Side-chain swaps in a minibinder against a six-bladed beta-propeller

The surface covered by the binder is a stretch of beta-sheet with an exposed edge strand and, beside it, a largely hydrophobic face bordered by charged residues. It belongs to a six-bladed beta-propeller protein from the FCB group of bacteria, and the sequence used here may represent only one domain. All structures and binding outcomes below come from computation rather than experiment.

Target sequence: MLFPLSIDAGPDGQIYVLDAGNARIQVFDAEGEYLTQWGHRGGGEDEFDFGLGLVPEDFAGSVAVDGEGYIYVAEVFNRRIAGFAP

Starting minibinder, 94 residues: MRQVLRLYVEVDDDGNLWLYPSEDGENVYAIERRDDELYVYVFDDGDDPEPIYESREEAEEELREMYEEETDELEKALLGALMIVLRNLDAFLQ

In the starting model, the binder's first strand runs along the target's edge, forming backbone hydrogen bonds with target R79, I81, G83 and A85. The binder's second helix covers the adjoining face, placing binder A81, I84, V85 and F92 around target I81. Each variant is made from the best design so far and compared with it. Swaps always refer to the binder.

The predicted verdict on M1S+R2N+D13E+A81I is that binding worsens. The variant cannot be placed reliably on the target, so its contacts are unknown. Serine removes the methionine that lay against target W38, I71, F84 and P86, while isoleucine adds bulk opposite target I81. Either could be costly, but this variant does not separate the four swaps.

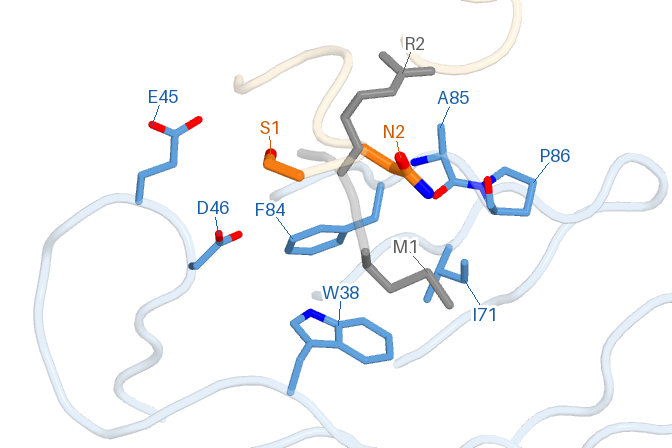
M1S+R2N with the variant laid onto the earlier pose, showing old side chains in gray, new ones in orange and target residues, including W38, I71, F84 and P86, in blue. In every panel, a dashed line is a polar contact in that particular model; the text goes by what most predictions agree on, which may be fewer bonds.

Once M1L is made, the binder is expected to grip about as tightly as before. Leucine keeps the contacts with target W38 and P86 but not those with I71 and F84, and binder Q3 loses its hydrogen bond to the backbone of target D46. Another hydrophobic residue seems adequate at this terminus, but with no gain, M1 stays.

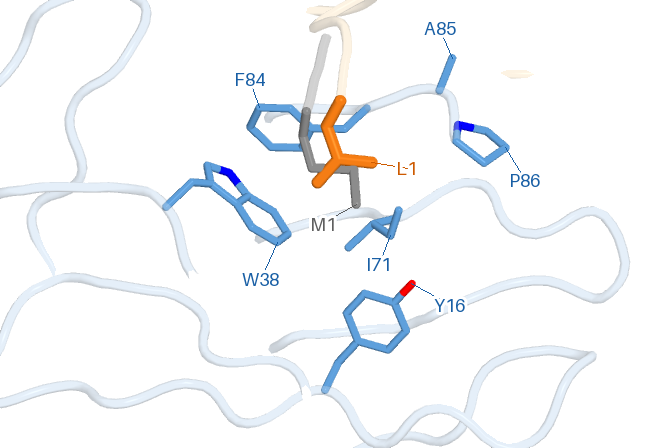
M1L beside target W38, I71, F84 and P86.

R2M probably gives a worse binder, according to the computation. The arginine was hydrogen bonded to target A85 through its backbone, which methionine could do equally well, yet the variant has no dependable docked arrangement. The contacts do not explain the loss.

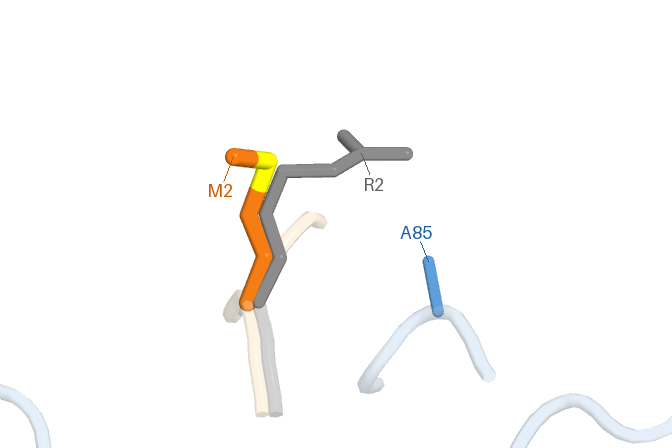
R2M beside target A85.

From what the model says, Q3G+L7K+A81P+F92H likely diminishes binding greatly. No trustworthy complex emerges. Glycine tends to destabilize a strand, proline disrupts a helix, and lysine puts a charge in the pairing strand. Histidine is also more polar than the phenylalanine that rested on target V76, R79 and I81. Any of these may contribute.

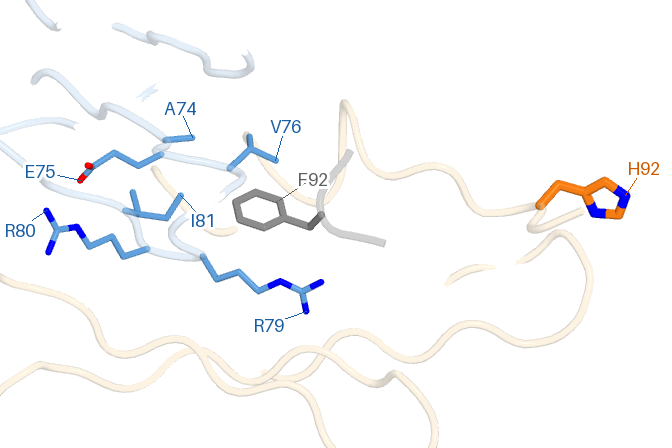
F92H with the variant laid onto the earlier pose, near target V76, R79 and I81.

R87A makes predicted binding essentially no different. The arginine only grazed target A64, and alanine has no lasting contact. Some interactions elsewhere lapse, including that of binder I84 with target I81, without evident cost. The long side chain appears dispensable, and the starting design remains the best so far.

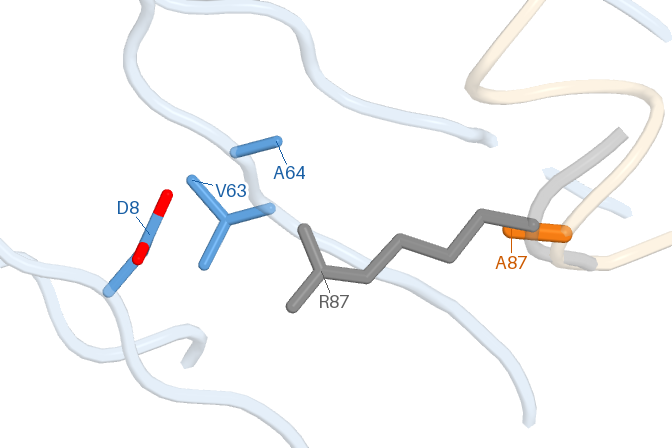
R87A near target D8, V63 and A64.

For Q3M+L7R+K76R+N88K, the computed verdict is much worse binding. The model finds no convincing placement. The swaps remove the side chains that bonded to the backbone of target D46 and to target S62, alter the salt-bridge partner of target E68, and again put a positive charge at binder position 7. Their individual effects are unresolved.

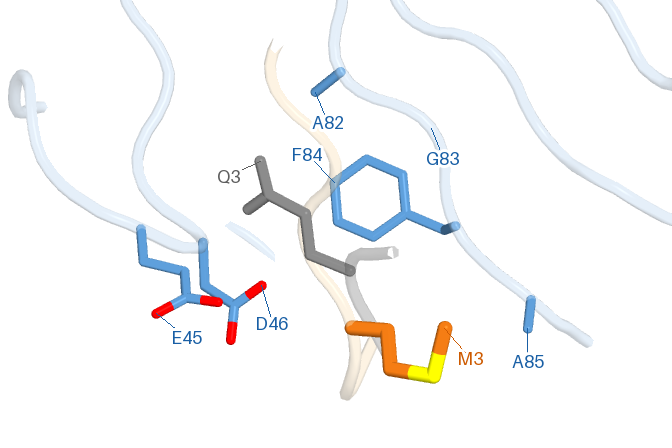
Q3M with the variant laid onto the earlier pose, near target E45, D46 and F84.

With R2F+F92W in place, the binder is predicted to hold the target more loosely. Its position on the target becomes uncertain. Tryptophan may be too large for the site formed by target V76, R79 and I81, but a hydrophobic residue at binder position 2 was already unfavorable alone, so F92W cannot be singled out.

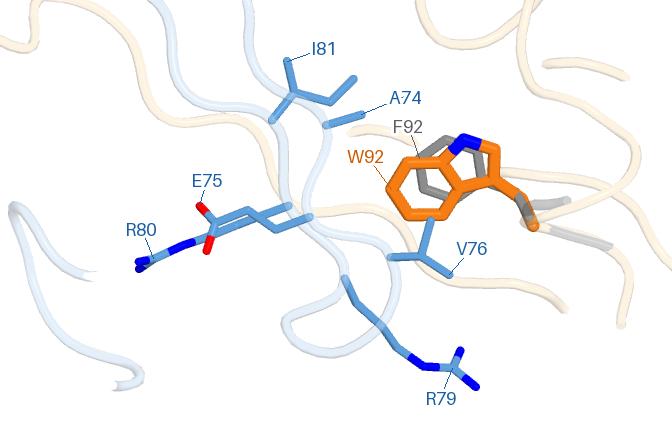
F92W among target A74, V76, R79 and I81.

R2D+V4D+I84F+F92L is modelled as a probably poorer binder. Again, no reliable bound structure results. Aspartate puts a charge where binder V4 met target Y70 and F84, and phenylalanine may crowd the space that binder I84 filled near target Y72, A74 and I81. Both explanations are tentative, since the ring at binder position 92 and the arginine at position 2 also go.

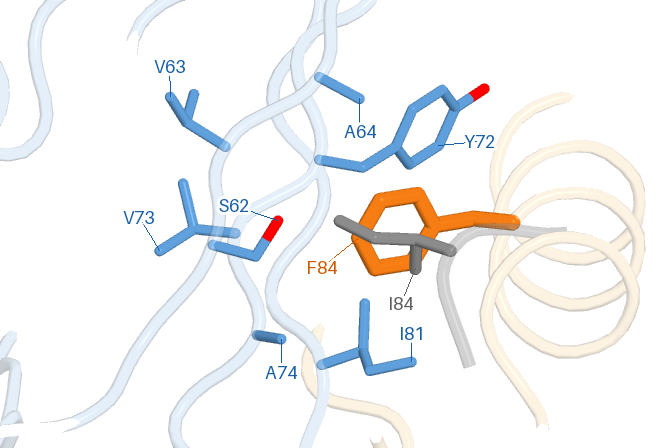
I84F among target S62, A64, Y72, A74 and I81.

The model indicates that R6I likely enhances binding. Binder R6 lay against target R80, bringing like charges together. Isoleucine keeps that contact without the charge, and its branched side chain suits a strand. Relief of repulsion plausibly outweighs the losses elsewhere, which include the hydrogen bond from binder E73 to target Y70. R6I is carried forward.

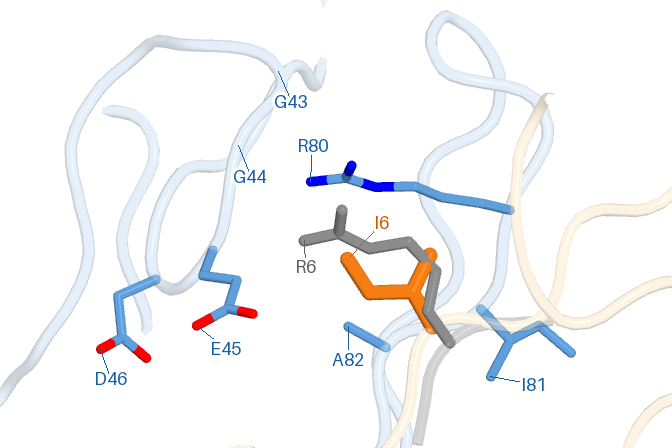
R6I beside target E45, D46 and R80.

L7A makes computed binding stronger. The backbone hydrogen bond to target I81 persists, and the changes appear along the rest of the strand. Binder Q3, L5 and I6 gain contacts with target A82, R80 and Y72, respectively, while others lapse, including the backbone bond from binder R2 to target A85. A smaller side chain may let the strand settle more favorably. L7A joins R6I in the best design so far.

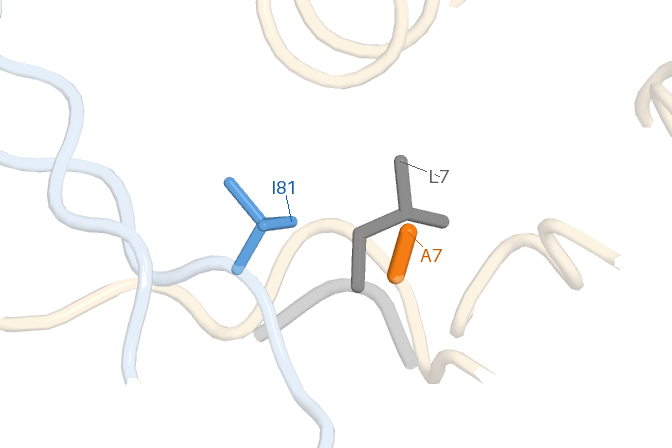
L7A beside target I81.

The predicted verdict on R2N+Q3L+L5M+I84L is improved binding. Binder N2 and M5 form backbone hydrogen bonds with target A85 and G83. Binder L3 gives up the glutamine's bond to target D46 and lies against target E45 and F84. In the helix, L84 keeps contact with target Y72, V73, A74 and I81 but leaves S62 and V63. Better pairing at the start of the strand may explain the gain, although binder I6 loses a backbone bond to target I81 and no swap is tested alone. All four are kept.

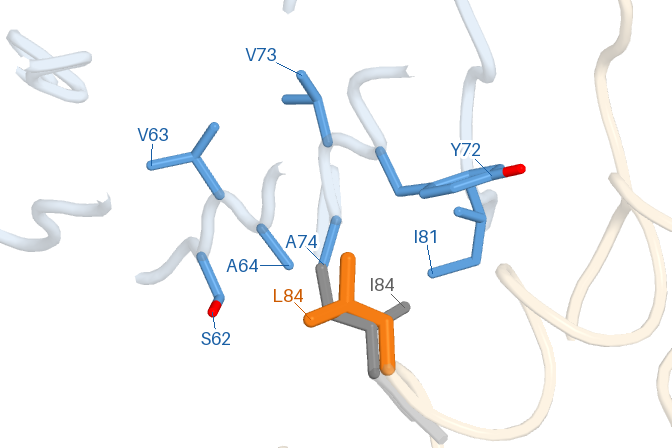
I84L among target S62, Y72, V73, A74 and I81.

Once N2Q+L3Y+M5Y+A91H is made, the binder is expected to grip far more loosely than the best design so far. The backbone bonds to target A85 and G83 disappear, and the three new strand residues only brush the target. Binder H91 gains contact with target A60 and V76, evidently without compensating. The bulky tyrosines may prevent close strand pairing, though the other swaps could share the blame.

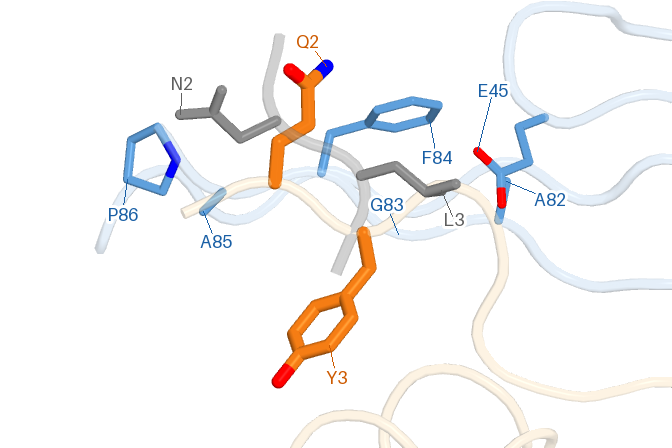
N2Q+L3Y near target E45, G83, F84 and A85.

A81Y is computed to be probably a much worse binder. Alanine touched only target I81, whereas tyrosine also reaches target Y72, A82 and G83 and hydrogen bonds to the G83 backbone. Meanwhile, binder Y67 loses a hydrogen bond to target Y72. The ring may be wedged into a space suited to a methyl group, which would explain why extra contacts bring no benefit.

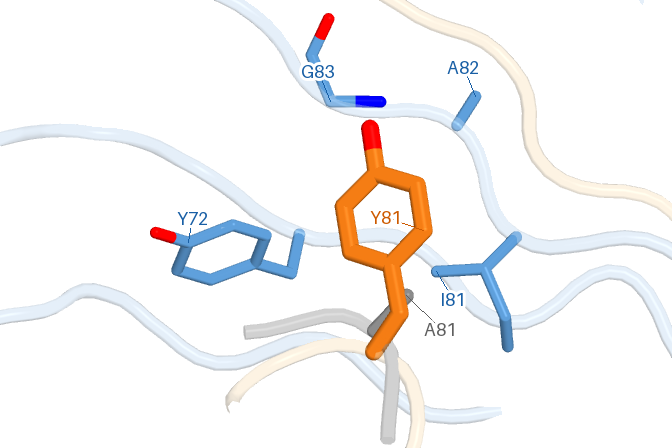
A81Y against target Y72, I81, A82 and G83.

According to the model, S22Q+A77L likely strengthens binding. In the second helix, A77 scarcely reached target Y72, while leucine lies against both Y70 and Y72 of the target. Binder Q22, in a loop, makes a glancing contact with target E45 that serine lacked. Covering the aromatic rings with a hydrophobic side chain is an appealing explanation, but the glutamine may contribute too. Both swaps are carried forward.

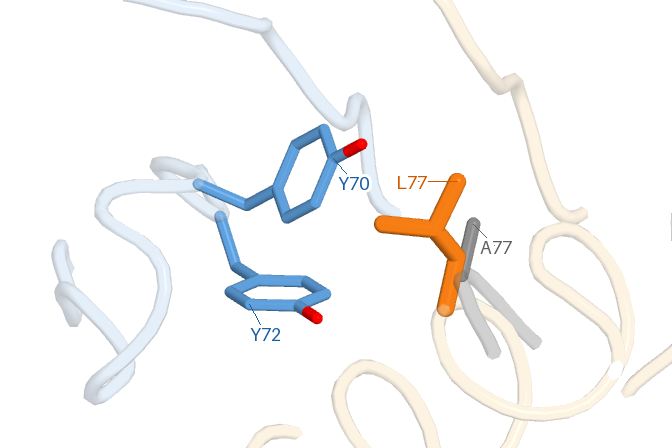
A77L beside target Y70 and Y72.

F92I makes predicted binding much weaker. Near the end of the second helix, phenylalanine spanned target A74, E75, V76, R79 and I81, and its backbone hydrogen bonded to R79. Isoleucine maintains none of these interactions, and binder V9 also loses its packing against target R79 and R80. Hydrophobicity alone seems insufficient here, and the reach and flat shape of the ring probably matter.

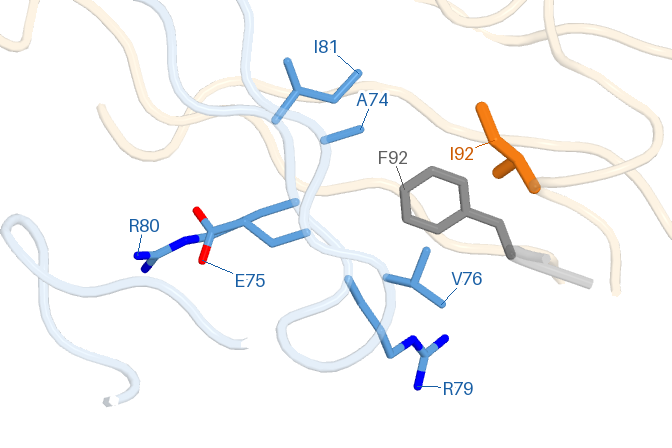
F92I near target A74, E75, V76, R79 and I81.

For A81I alone, the modelled verdict is greatly worsened binding. Isoleucine keeps the contact with target I81 and adds target Y72, but binder M5, V9 and F92 lose their packing against target G83, R80 and E75, respectively. As with tyrosine, extra bulk at this position appears to disturb the fit of the surrounding interface.

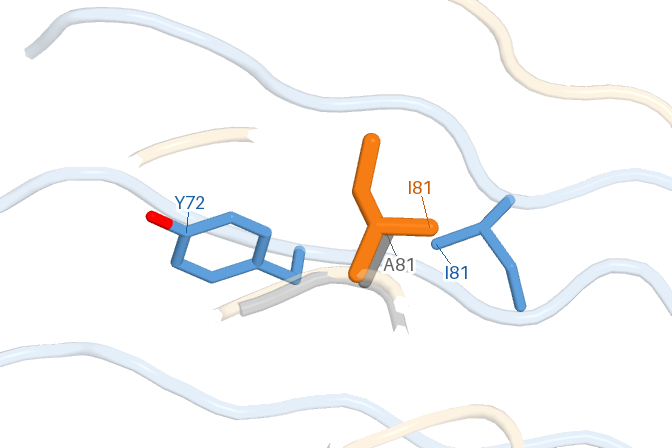
A81I against target Y72 and I81.

After D36E, the binder is expected to hold on about as firmly as the best design so far. Neither acidic residue makes a persistent contact with the target from this loop, and the charge is conserved, so a neutral result is unsurprising. D36 is retained.

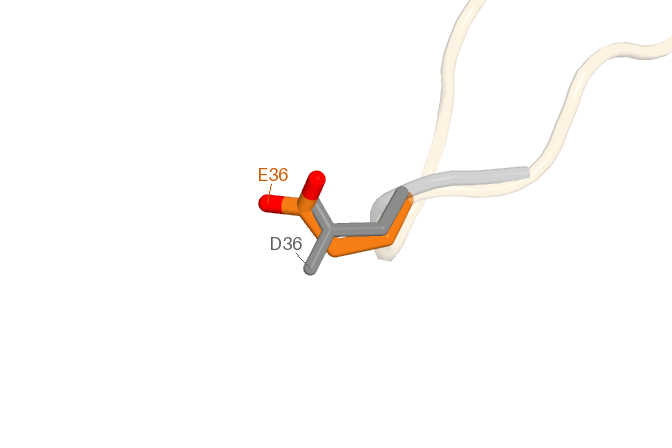
D36E, with no target residue close enough to be drawn.

Q22M probably yields a worse binder in the prediction. Methionine, like glutamine, only skims target E45, so the contacts offer no clear explanation. A polar side chain may suit a loop next to an acidic residue better than a hydrophobic one does. Q22 stays.

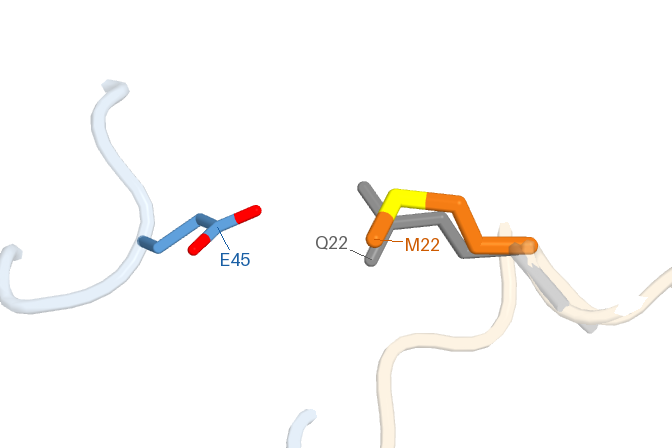
Q22M near target E45.

The best design overall carries R2N+Q3L+L5M+R6I+L7A+S22Q+A77L+I84L. It is predicted to bind far better than the starting design, and its interface is modelled with confidence.

Final sequence: MNLVMIAYVEVDDDGNLWLYPQEDGENVYAIERRDDELYVYVFDDGDDPEPIYESREEAEEELREMYEEETDELEKLLLGALMLVLRNLDAFLQ

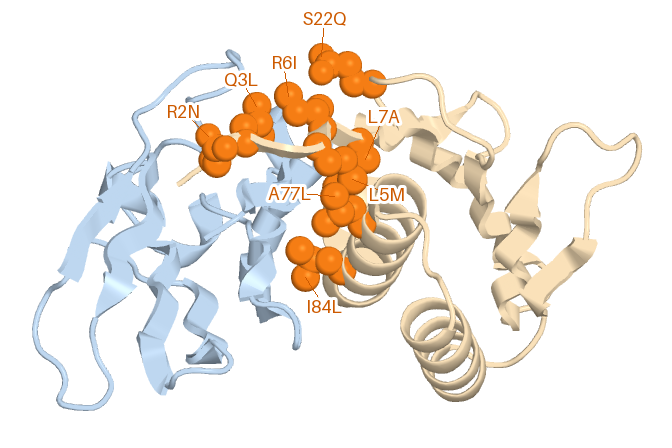
The whole final complex, with the target in pale blue, the binder in pale orange and side chains that differ from the start as orange spheres.

Against this target, the predictions favor a binder strand whose backbone pairs with target R79, I81, G83 and A85. Along that strand, they favor methionine or leucine at binder position 1 against target W38 and P86, an uncharged isoleucine at position 6 beside target R80, and a small alanine at position 7. Binder N2, L3 and M5 are supported as a group together with L84, while V4 covers target Y70 and F84. Variants with a hydrophobic residue at binder position 2, tyrosines at 3 and 5, or a charge at 4 or 7 all fare worse, although only R2M was tested in isolation.

On the second helix, the predictions favor side chains sized to their sites: leucine at binder position 77 over target Y70 and Y72, leucine at 84 over target Y72, V73, A74 and I81, alanine at 81, and phenylalanine at 92 across target V76, R79 and I81. At the rim, binder Y67 and E73 hydrogen bond to target D66 and Y70, glutamine is preferred to methionine at binder position 22, and the swaps tried at 36 and 87 matter little. The clearest things to avoid are enlarging binder A81 and replacing the ring of binder F92 with isoleucine, since each alone causes a large loss of predicted binding.